# Nanobody variants against a PTS EIIA domain

The target is a PTS EIIA type-2 domain-containing protein from Devosia.

Target sequence: MNIAELLRPENVLVDLDASSKPQLLQQLAERAARATGLDQAAVFNGLSHRETLGSTGIGQGIAIPHSAPAGLATPFALLARTTRPVEFDAVDDRPVDLVFLLLSPADRTSHLKALSVVSRQLRSAGVTERLRRARTAAEMYAAMTGE

Starting nanobody, numbered sequentially along the chain: QVQLQESGGGLVQPGGSLRLSCAASGFTILYGKMYWVRQAPEKGLEWVSTIFAFFDITYYKDSVKGRFTVSRDNAKNTLYLQMNSLKPEDAAQYYCAKRLGNFDGKPRGPLDFDYRGQGTQVTVSS

Predicted structure:
Amino acid sequence: MNIAELLRPENVLVDLDASSKPQLLQQLAERAARATGLDQAAVFNGLSHRETLGSTGIGQGIAIPHSAPAGLATPFALLARTTRPVEFDAVDDRPVDLVFLLLSPADRTSHLKALSVVSRQLRSAGVTERLRRARTAAEMYAAMTGE
Amino acid sequence: QVQLQESGGGLVQPGGSLRLSCAASGFTILYGKMYWVRQAPEKGLEWVSTIFAFFDITYYKDSVKGRFTVSRDNAKNTLYLQMNSLKPEDAAQYYCAKRLGNFDGKPRGPLDFDYRGQGTQVTVSS
């Protein structure tokens, strides 16, 4: 499995402006709902519930919010860089500026493998440097997919 | 209902090794952050390591890097701390701890945990 199988170029956001963790999750849910046809409140509630089990902020300014909403036929991914760091209760207590949203079909057993692949890519120093220096969504997409 | 039970402490000579265990019940260690912290006599709690099992990510206090390794067995819902090359300054009561996620993302204190076990004593004798 590679990132290009999960992430489409149109789902890369260069300058996502959010002032708080709830606002960030709301904006991610809105974008995902628009792209997938899912109910926005249901997406937001699923993401929020997952966060209560333990933050998906994995350190180094990176978060991987994820959920398995009902009614999703294929995985949906979205990569965003925020305009300012957002407090996310991350594992290292650093605010996040890079966010990878993953929504998986409820009956997919491969979603844990997808999250592992994504987290390893986002923790690569060369990748995160390119993502942070990127000036366009195309540059971010190339950095994340390893073109 | 959430319980954390540490074990594996004991007396060891400088340079020796111990492996601590933390059996968790009432929640799954896979989802969220788990911590090892320690407290020497008449001192405050000190952070030792963090593991985010779901993402297989670990962090260590600088003074224990290369000597301590945190690991887990998700099937047994158990966290481990392998301590090698022990020094007298490592002697302490060791606790595993759990912090629940907060929705608003606001910073909490660095040692503000929701759950902590009773601890297990590590003594390093000269």
């Amino acid at each position: 499995m590679n990132i290009a199988e999960l992430l489409r170029p149109e789902n890369v956001l260069v300058d996502l402006d959010a002032s708080s963790k709830p606002q960030l999750l709301q904006q991610l849910a809105e974008r995902a709902a628009r792209a997938t046809g899912l109910d926005q409140a249901a997406v937001f509630n699923g993401l929020s519930h997952r966060e209560t089990l333990g933050s998906t902020g994995i350190g180094q300014g990176i978060a991987i919010p994820h959920s398995a909403p009902a009614g999703l036929a294929t995985p949906f991914a979205l990569l965003a860089r925020t305009t300012r760091p957002v407090e996310f209760d991350a594992v290292d207590d650093r605010p996040v500026d890079l966010v990878f949203l993953l929504l998986s079909p409820a009956d997919r057993t491969s979603h844990l493998k997808a999250l592992s692949v994504v987290s390893r890519q986002l923790r690569s120093a060369g990748v995160t440097e390119r993502l942070r220096r990127a000036r366009t969504a195309a540059e971010m997409y190339a950095a994340m997919t390893g073109e | 209902q959430v319980q954390l039970q540490e074990s594996g402490g004991g007396l060891v000579q400088p340079g020796g090794s111990l492996r601590l265990s933390c059996a968790a019940s009432g929640f799954t260690i896979l989802y969220g952050k788990m911590y090892w912290v320690r407290q020497a006599p008449e001192k405050g709690l000190e952070w030792v390591s963090t593991i985010f099992a779901f993402f297989d990510i670990t962090y260590y206090k600088d003074s224990v890097k290369g000597r301590f390794t945190v690991s887990r067995d998700n099937a047994k819902n158990t966290l481990y701390l392998q301590m090698n090359s022990l020094k007298p300054e490592d002697a302490a009561q060791y606790y595993c701890a759990k912090r629940l996620g907060n929705f608003d993302g606001k910073p909490r204190g660095p040692l503000d945990f929701d759950y902590r076990g009773q601890g297990t004593q590590v003594t390093v004798s000269s």

All structures and outcomes here are computed rather than measured, and real binding may differ.

## 1. Phenylalanine in place of Lys33

The binder's Lys33, in CDR1, forms a salt bridge with target Asp89, hydrogen-bonds to the backbone of Asp89 and Ala90, and rests against Ala90 and Val91. With phenylalanine, the design scores far below the starting sequence, which remains the baseline. No reliable bound arrangement emerges, possibly because a rigid ring cannot fit so close to the target's backbone.

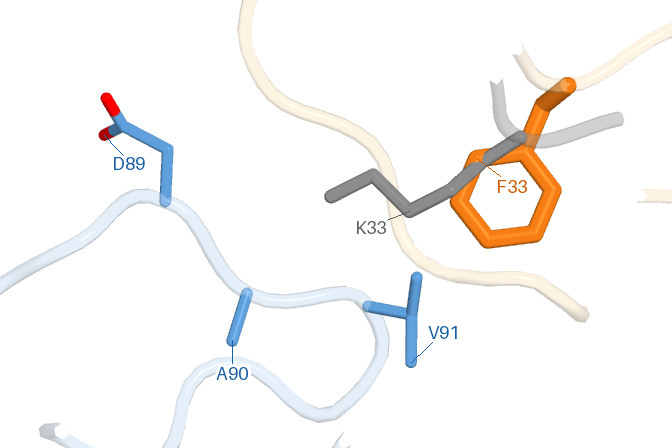
Phenylalanine (orange) in place of Lys33 (gray), with target Asp89, Ala90 and Val91 in blue. The close-ups each come from a single predicted structure, whose polar contacts are dashed; only those that persist from model to model count as bonds in the text.

## 2. Phenylalanine in place of Asn102

Asn102, in CDR3, lies against target Asp89 and hydrogen-bonds through its own backbone to Lys21 and Asp89. The mutant is predicted to bind worse than the baseline and is set aside. Its placement on the target becomes uncertain. A bulky hydrophobic group may disturb the loop where it meets these charged residues.

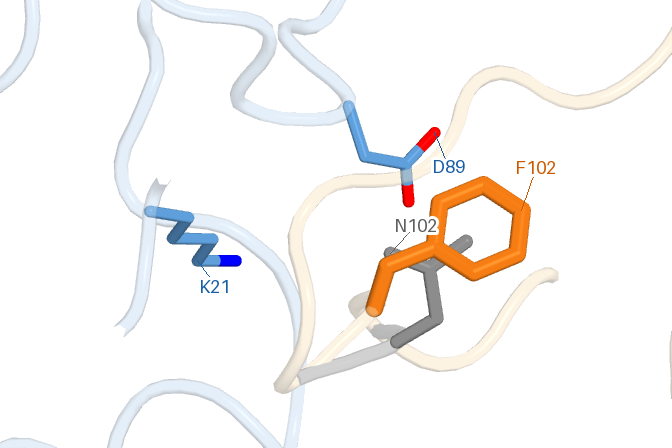
Phenylalanine in place of Asn102, with target Lys21 and Asp89.

## 3. Proline in place of Asp56

Asp56, in CDR2, has no consistent contact with the target. Proline is predicted to be damaging, and the baseline stands. The binder no longer takes up a well-defined position. Lost contacts do not explain this, but proline restricts the backbone and might distort the surrounding loop.

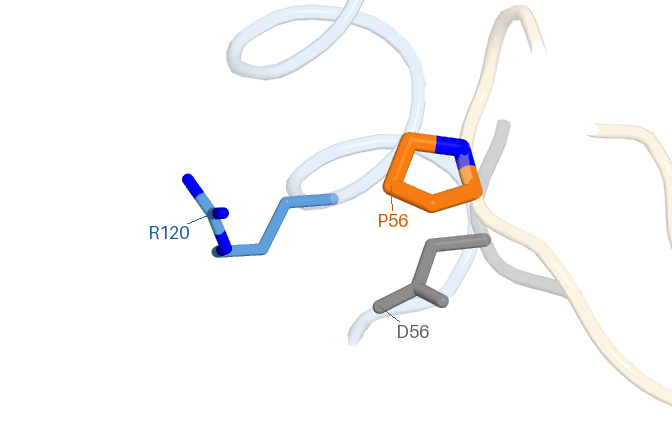
Proline in place of Asp56, with target Arg120.

## 4. Serine in place of Asn102

This mutation shortens the binder's Asn102, which touches target Asp89 and makes backbone hydrogen bonds to Lys21 and Asp89. Computed binding is essentially unchanged, and asparagine stays. Serine keeps those bonds but gives up the packing, while binder Tyr31 gains a hydrogen bond to target Arg108. The position seems to work through its backbone, which either small polar residue can support.

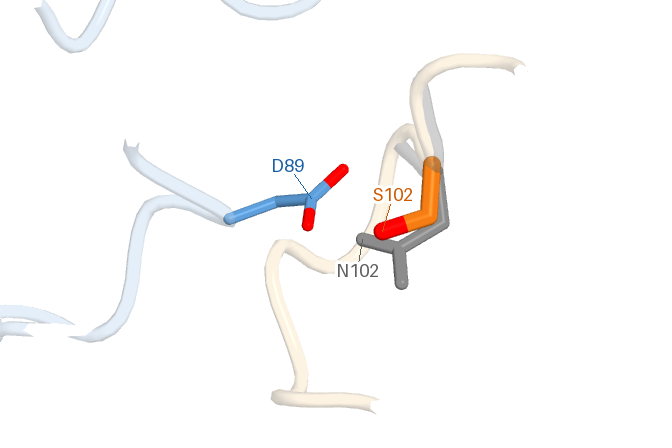
Serine in place of Asn102, beside target Asp89.

## 5. Glutamate in place of Tyr59

Tyr59 of CDR2 hydrogen-bonds to the backbone of target Ile58 and leans on Val91. Glutamate is predicted to destabilize the complex relative to the baseline and is not kept. No dependable binding geometry is found. A carboxylate is probably a poor substitute for an aromatic ring beside these nonpolar residues.

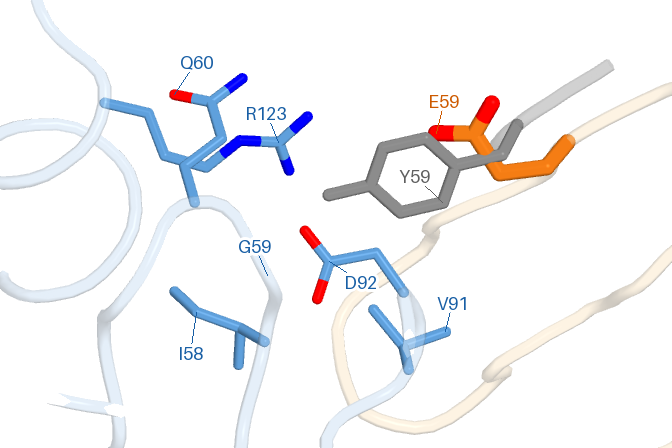
Glutamate in place of Tyr59, with target residues including Ile58, Val91 and Asp92.

## 6. Glutamine in place of Lys33

This design removes the charge of binder Lys33, which pairs with target Asp89, bonds to the backbone of Asp89 and Ala90, and touches Ala90 and Val91. Computed binding goes up, and the design becomes the baseline.

Gln33 retains only the Val91 contact. Elsewhere, binder Phe55 reaches target Leu115 and binder Gly105 gains a backbone hydrogen bond with target Phe88, while binder Phe52 leaves target Thr56. The salt bridge appears dispensable, and a side chain shorter than lysine and slimmer than phenylalanine may let the loops settle better.

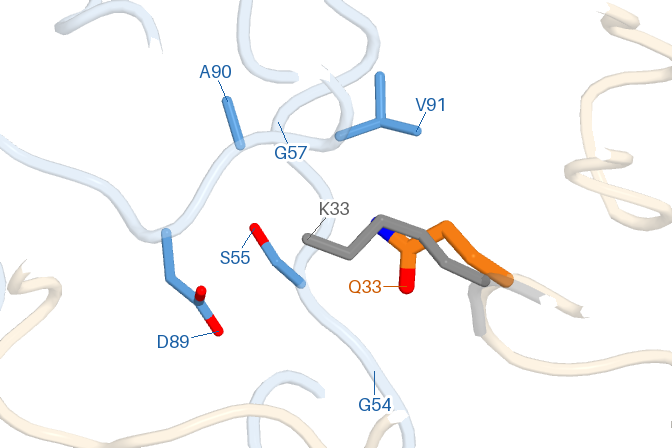
Glutamine in place of Lys33, with target residues including Ser55, Asp89 and Val91.

## 7. Asparagine in place of Leu100

Leu100, in CDR3, only grazes target Thr52 and Asp89. The design scores level with the baseline, so leucine remains. Asparagine is just as peripheral, which probably explains the tolerance. Binder Tyr31 gains a backbone hydrogen bond to target Arg50, and binder Phe52 regains target Thr56, without net benefit.

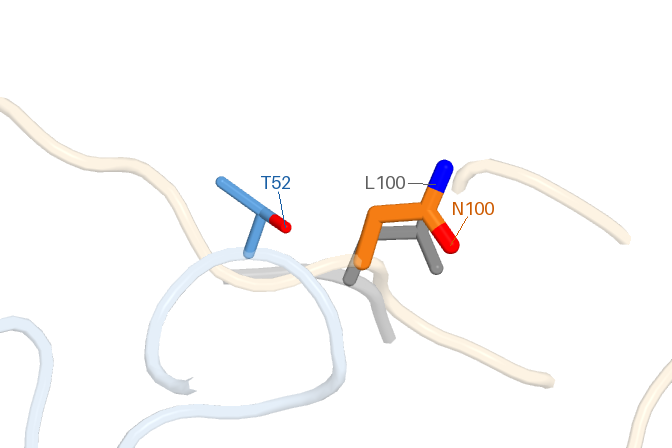
Asparagine in place of Leu100, near target Thr52.

## 8. Tryptophan in place of Phe103

Phe103 of CDR3 sits against target Pro22, Phe44 and Ser48. Tryptophan is predicted to be tolerated, with no advantage over the baseline, and is not adopted. It meets the same residues, suggesting that this patch has room for a larger ring but offers it nothing more.

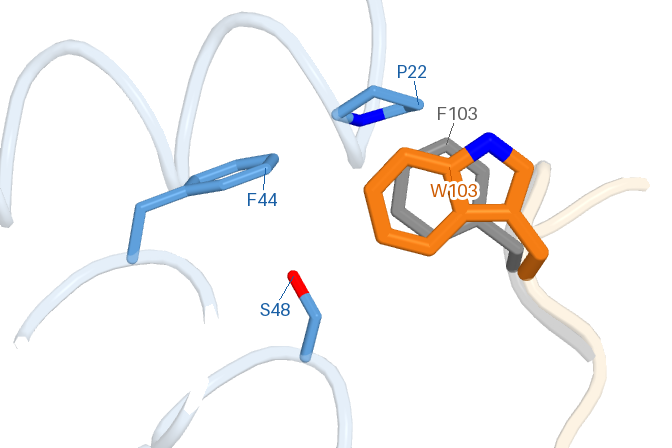
Tryptophan in place of Phe103, with target Pro22, Phe44 and Ser48.

## 9. Isoleucine in place of Leu30

Leu30, in CDR1, makes only glancing contact with target Arg108. Computed binding holds steady, and the baseline is unchanged. Isoleucine brushes the same residue, so its different branching probably matters little. Binder Phe54 picks up target His111, while binder Phe52 loses target Ser55.

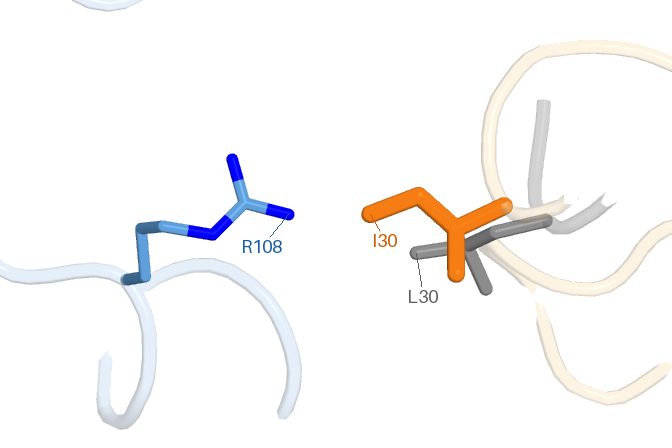
Isoleucine in place of Leu30, near target Arg108.

## 10. Arginine in place of Gly105

Gly105, in CDR3, forms main-chain hydrogen bonds with the backbone of target Phe88 and Asp89. Arginine is predicted to be severely damaging, and the baseline keeps glycine. The new residue finds no lasting contact, and binder Asn102 loses its backbone bond to target Lys21. Close backbone pairing here probably depends on glycine's small size or conformational freedom.

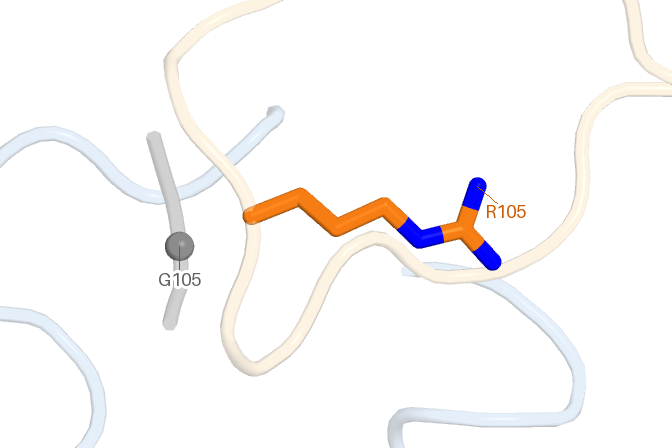
Arginine in place of Gly105, with the old binder overlaid on the new pose and no target residue near enough to draw.

## 11. Leucine in place of Phe52

The binder's Phe52, in CDR2, contacts target Ser55, Ile58 and Val91. The leucine design scores above the baseline and replaces it. Leu52 keeps Ile58 and Val91, and binder Gln33 gains a hydrogen bond to the backbone of target Ser55, although binder Phe55 loses target Leu115. Leucine may preserve the useful hydrophobic contact while leaving room for Gln33.

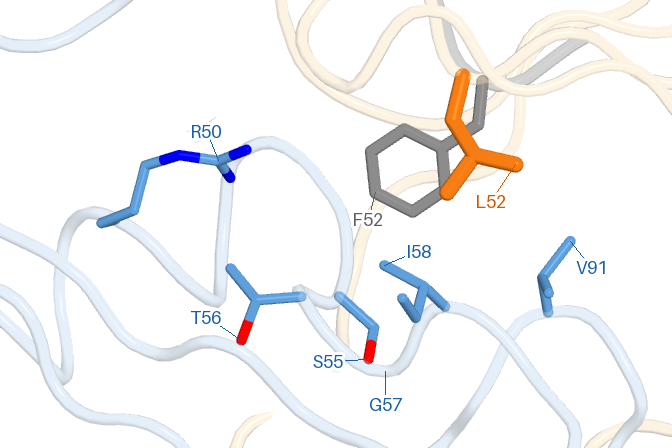
Leucine in place of Phe52, with target residues including Ser55, Ile58 and Val91.

## 12. Proline in place of Gln33

Binder Gln33 now bonds to the backbone of target Ser55 and touches Val91. The proline design is predicted to bind about as well as the baseline, and glutamine is retained. Pro33 lacks the hydrogen bond but nestles against target Gly54 and Val91, and binder Phe55 recovers target Leu115. Across the variants at position 33, a compact fit seems more important than any particular polar bond.

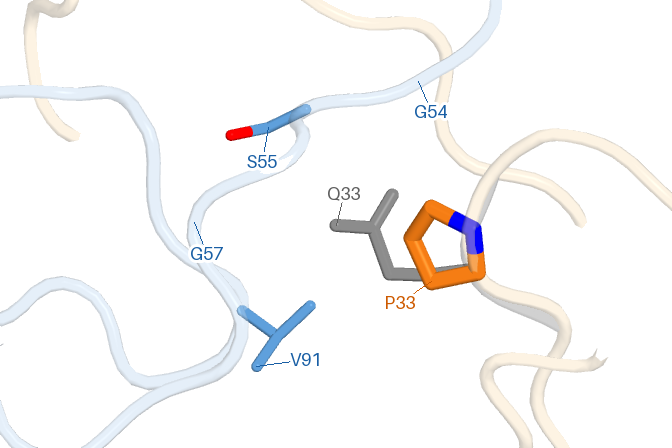
Proline in place of Gln33, with target Gly54, Ser55, Gly57 and Val91.

## 13. Leucine in place of Gly101

Gly101 of CDR3 shares a backbone-to-backbone hydrogen bond with target Thr52. With leucine, computed binding goes down sharply, and the baseline stands.

Leu101 presses against target Ser55 and Asp89, but the Thr52 bond disappears. Binder Lys98 loses its bond to the backbone of target Leu53, binder Phe55 leaves target Ser119, and binder Gln33 switches its bond from the target backbone at Ser55 to Asp89. The added side chain probably wedges CDR3 away from the target.

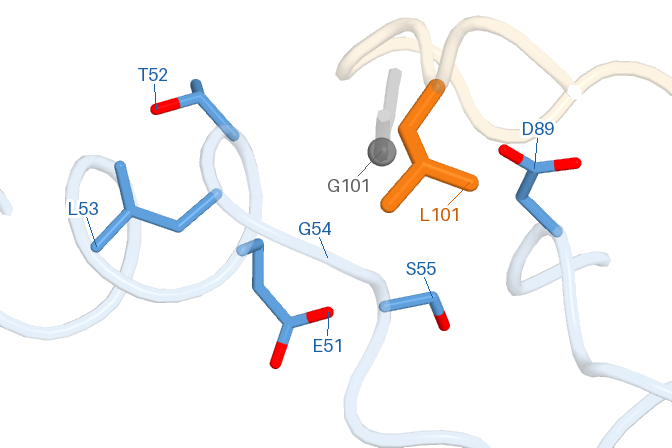
Leucine in place of Gly101, with target residues including Thr52, Leu53, Ser55 and Asp89.

## 14. Leucine in place of Ile57

Ile57, in CDR2, lies against target Ile58 and Arg123. The mutation is predicted to be neutral relative to the baseline and is not carried forward. Leucine reaches the same partners, so either shape of aliphatic side chain appears to serve.

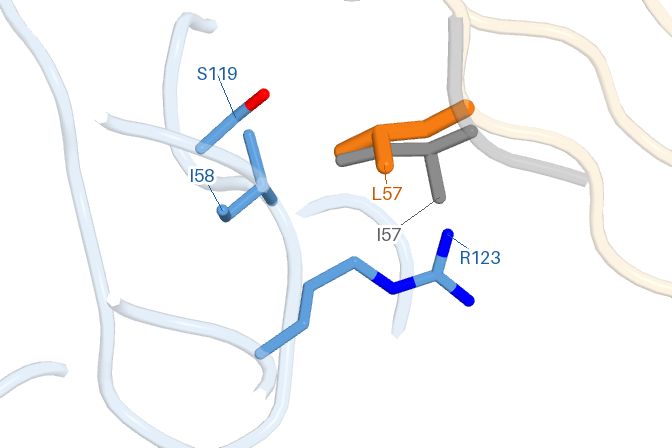
Leucine in place of Ile57, with target Ile58, Ser119 and Arg123.

## 15. Glycine in place of Leu52

Binder Leu52 rests on target Ile58 and Val91. Removing its side chain is predicted to destabilize the complex greatly, so leucine stays in the baseline. Glycine scarcely reaches Val91, and binder Phe55 loses target Thr56. New contacts from binder Tyr31 to target Arg108 and binder Phe55 to target Leu115 do not compensate. Leucine probably fills a hydrophobic space that phenylalanine crowds and glycine leaves empty.

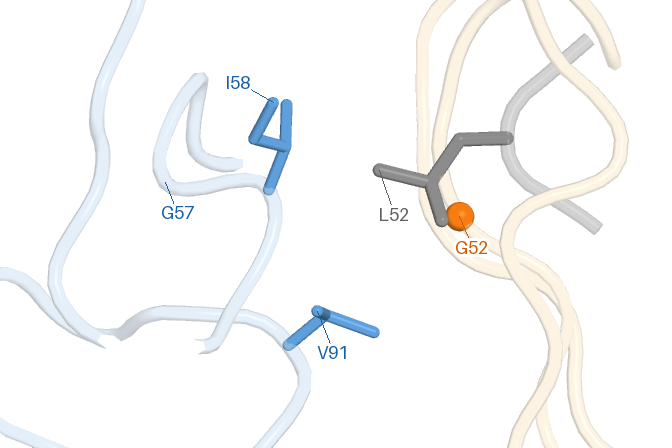
Glycine in place of Leu52, with target Gly57, Ile58 and Val91.

## 16. Leucine in place of Phe103

The ring of binder Phe103 meets target Pro22, Phe44 and Ser48. Leucine is predicted to be advantageous and joins the baseline. It keeps Ser48, gives up Pro22 and Phe44, and reaches target Thr52. Since tryptophan only matches phenylalanine, the gain may come from a smaller, branched side chain fitting along the helix that carries Ser48 and Thr52.

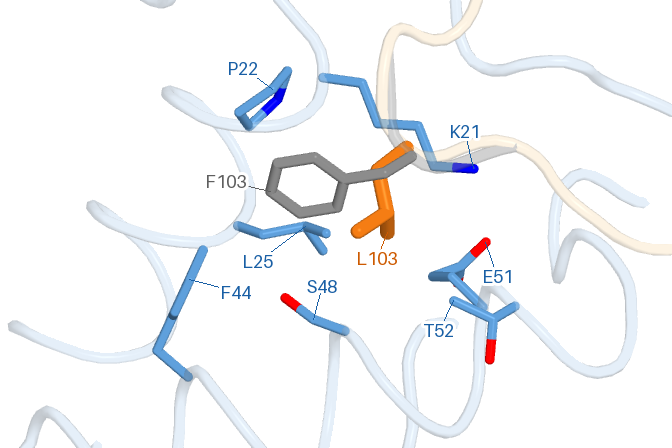
Leucine in place of Phe103, with target residues including Pro22, Phe44, Ser48 and Thr52.

## 17. Glutamate in place of Phe54

Phe54, in CDR2, contacts target His66, His111, Leu112 and Leu115. The glutamate design is predicted to bind better than the baseline and is kept.

Glu54 forms a salt bridge with target Arg50 and a hydrogen bond to His66. Its binder neighbor Phe55 gains contact with target Leu115 and a backbone hydrogen bond to Ser119. The carboxylate probably satisfies polar groups that the ring serves poorly, while Phe55 takes over some of the hydrophobic contact.

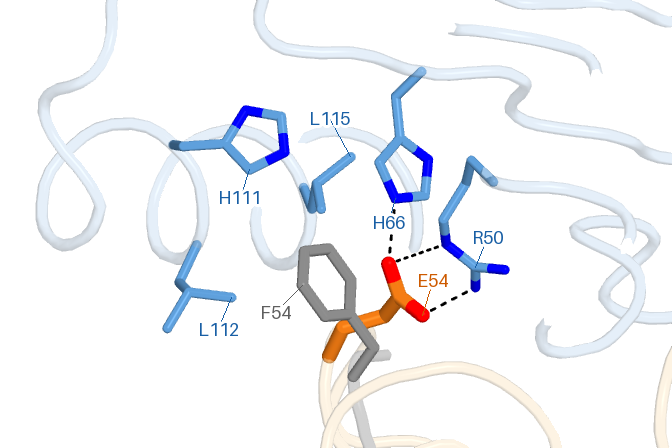
Glutamate in place of Phe54, with target Arg50, His66, His111, Leu112 and Leu115.

## The best design and what the target favors

Design 17 is the best overall and is predicted to bind far better than the start. It carries glutamine in place of Lys33, leucine in place of Phe52, glutamate in place of Phe54 and leucine in place of Phe103, and its interface is modelled with confidence.

Final sequence: QVQLQESGGGLVQPGGSLRLSCAASGFTILYGQMYWVRQAPEKGLEWVSTILAEFDITYYKDSVKGRFTVSRDNAKNTLYLQMNSLKPEDAAQYYCAKRLGNLDGKPRGPLDFDYRGQGTQVTVSS

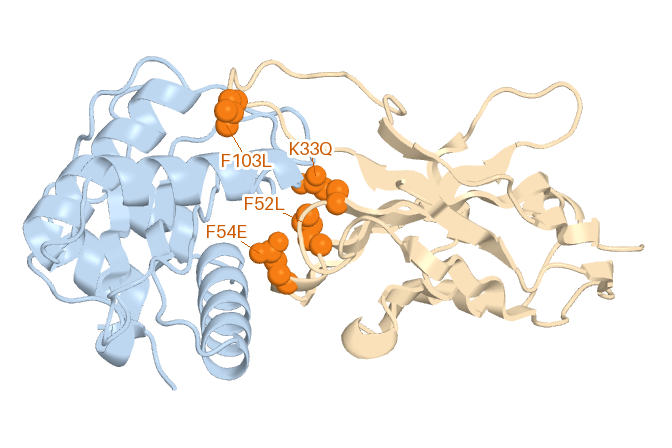
The final complex, with the target in pale blue, the binder in pale orange and the side chains that differ from the start as orange spheres.

The predictions favor a hydrophobic CDR2 face around target Ile58: a medium-sized leucine at binder position 52, isoleucine or leucine at 57, and tyrosine at 59. Binder Phe55 also contacts this region broadly, though it is never varied. Beside it, position 54 favors glutamate, which meets target Arg50 and His66. In CDR1, position 33 prefers a compact, neutral residue against target Val91.

In CDR3, the predictions favor close backbone pairing. Binder Gly101 bonds to target Thr52, binder Gly105 to target Phe88 and Asp89, and a small polar residue at 102 to target Lys21 and Asp89. Leucine suits position 103 better than either aromatic residue tried. Binder Lys98 bonds to the backbone of target Leu53, and binder Arg99 pairs with target Asp89 and Asp93, but neither is tested by mutation. Peripheral binder positions 30 and 100 allow some variation.

The changes to avoid in the binder, by these predictions, are large side chains at Gly101 or Gly105, phenylalanine at 33 or 102, glycine at 52, proline at 56 and glutamate at 59.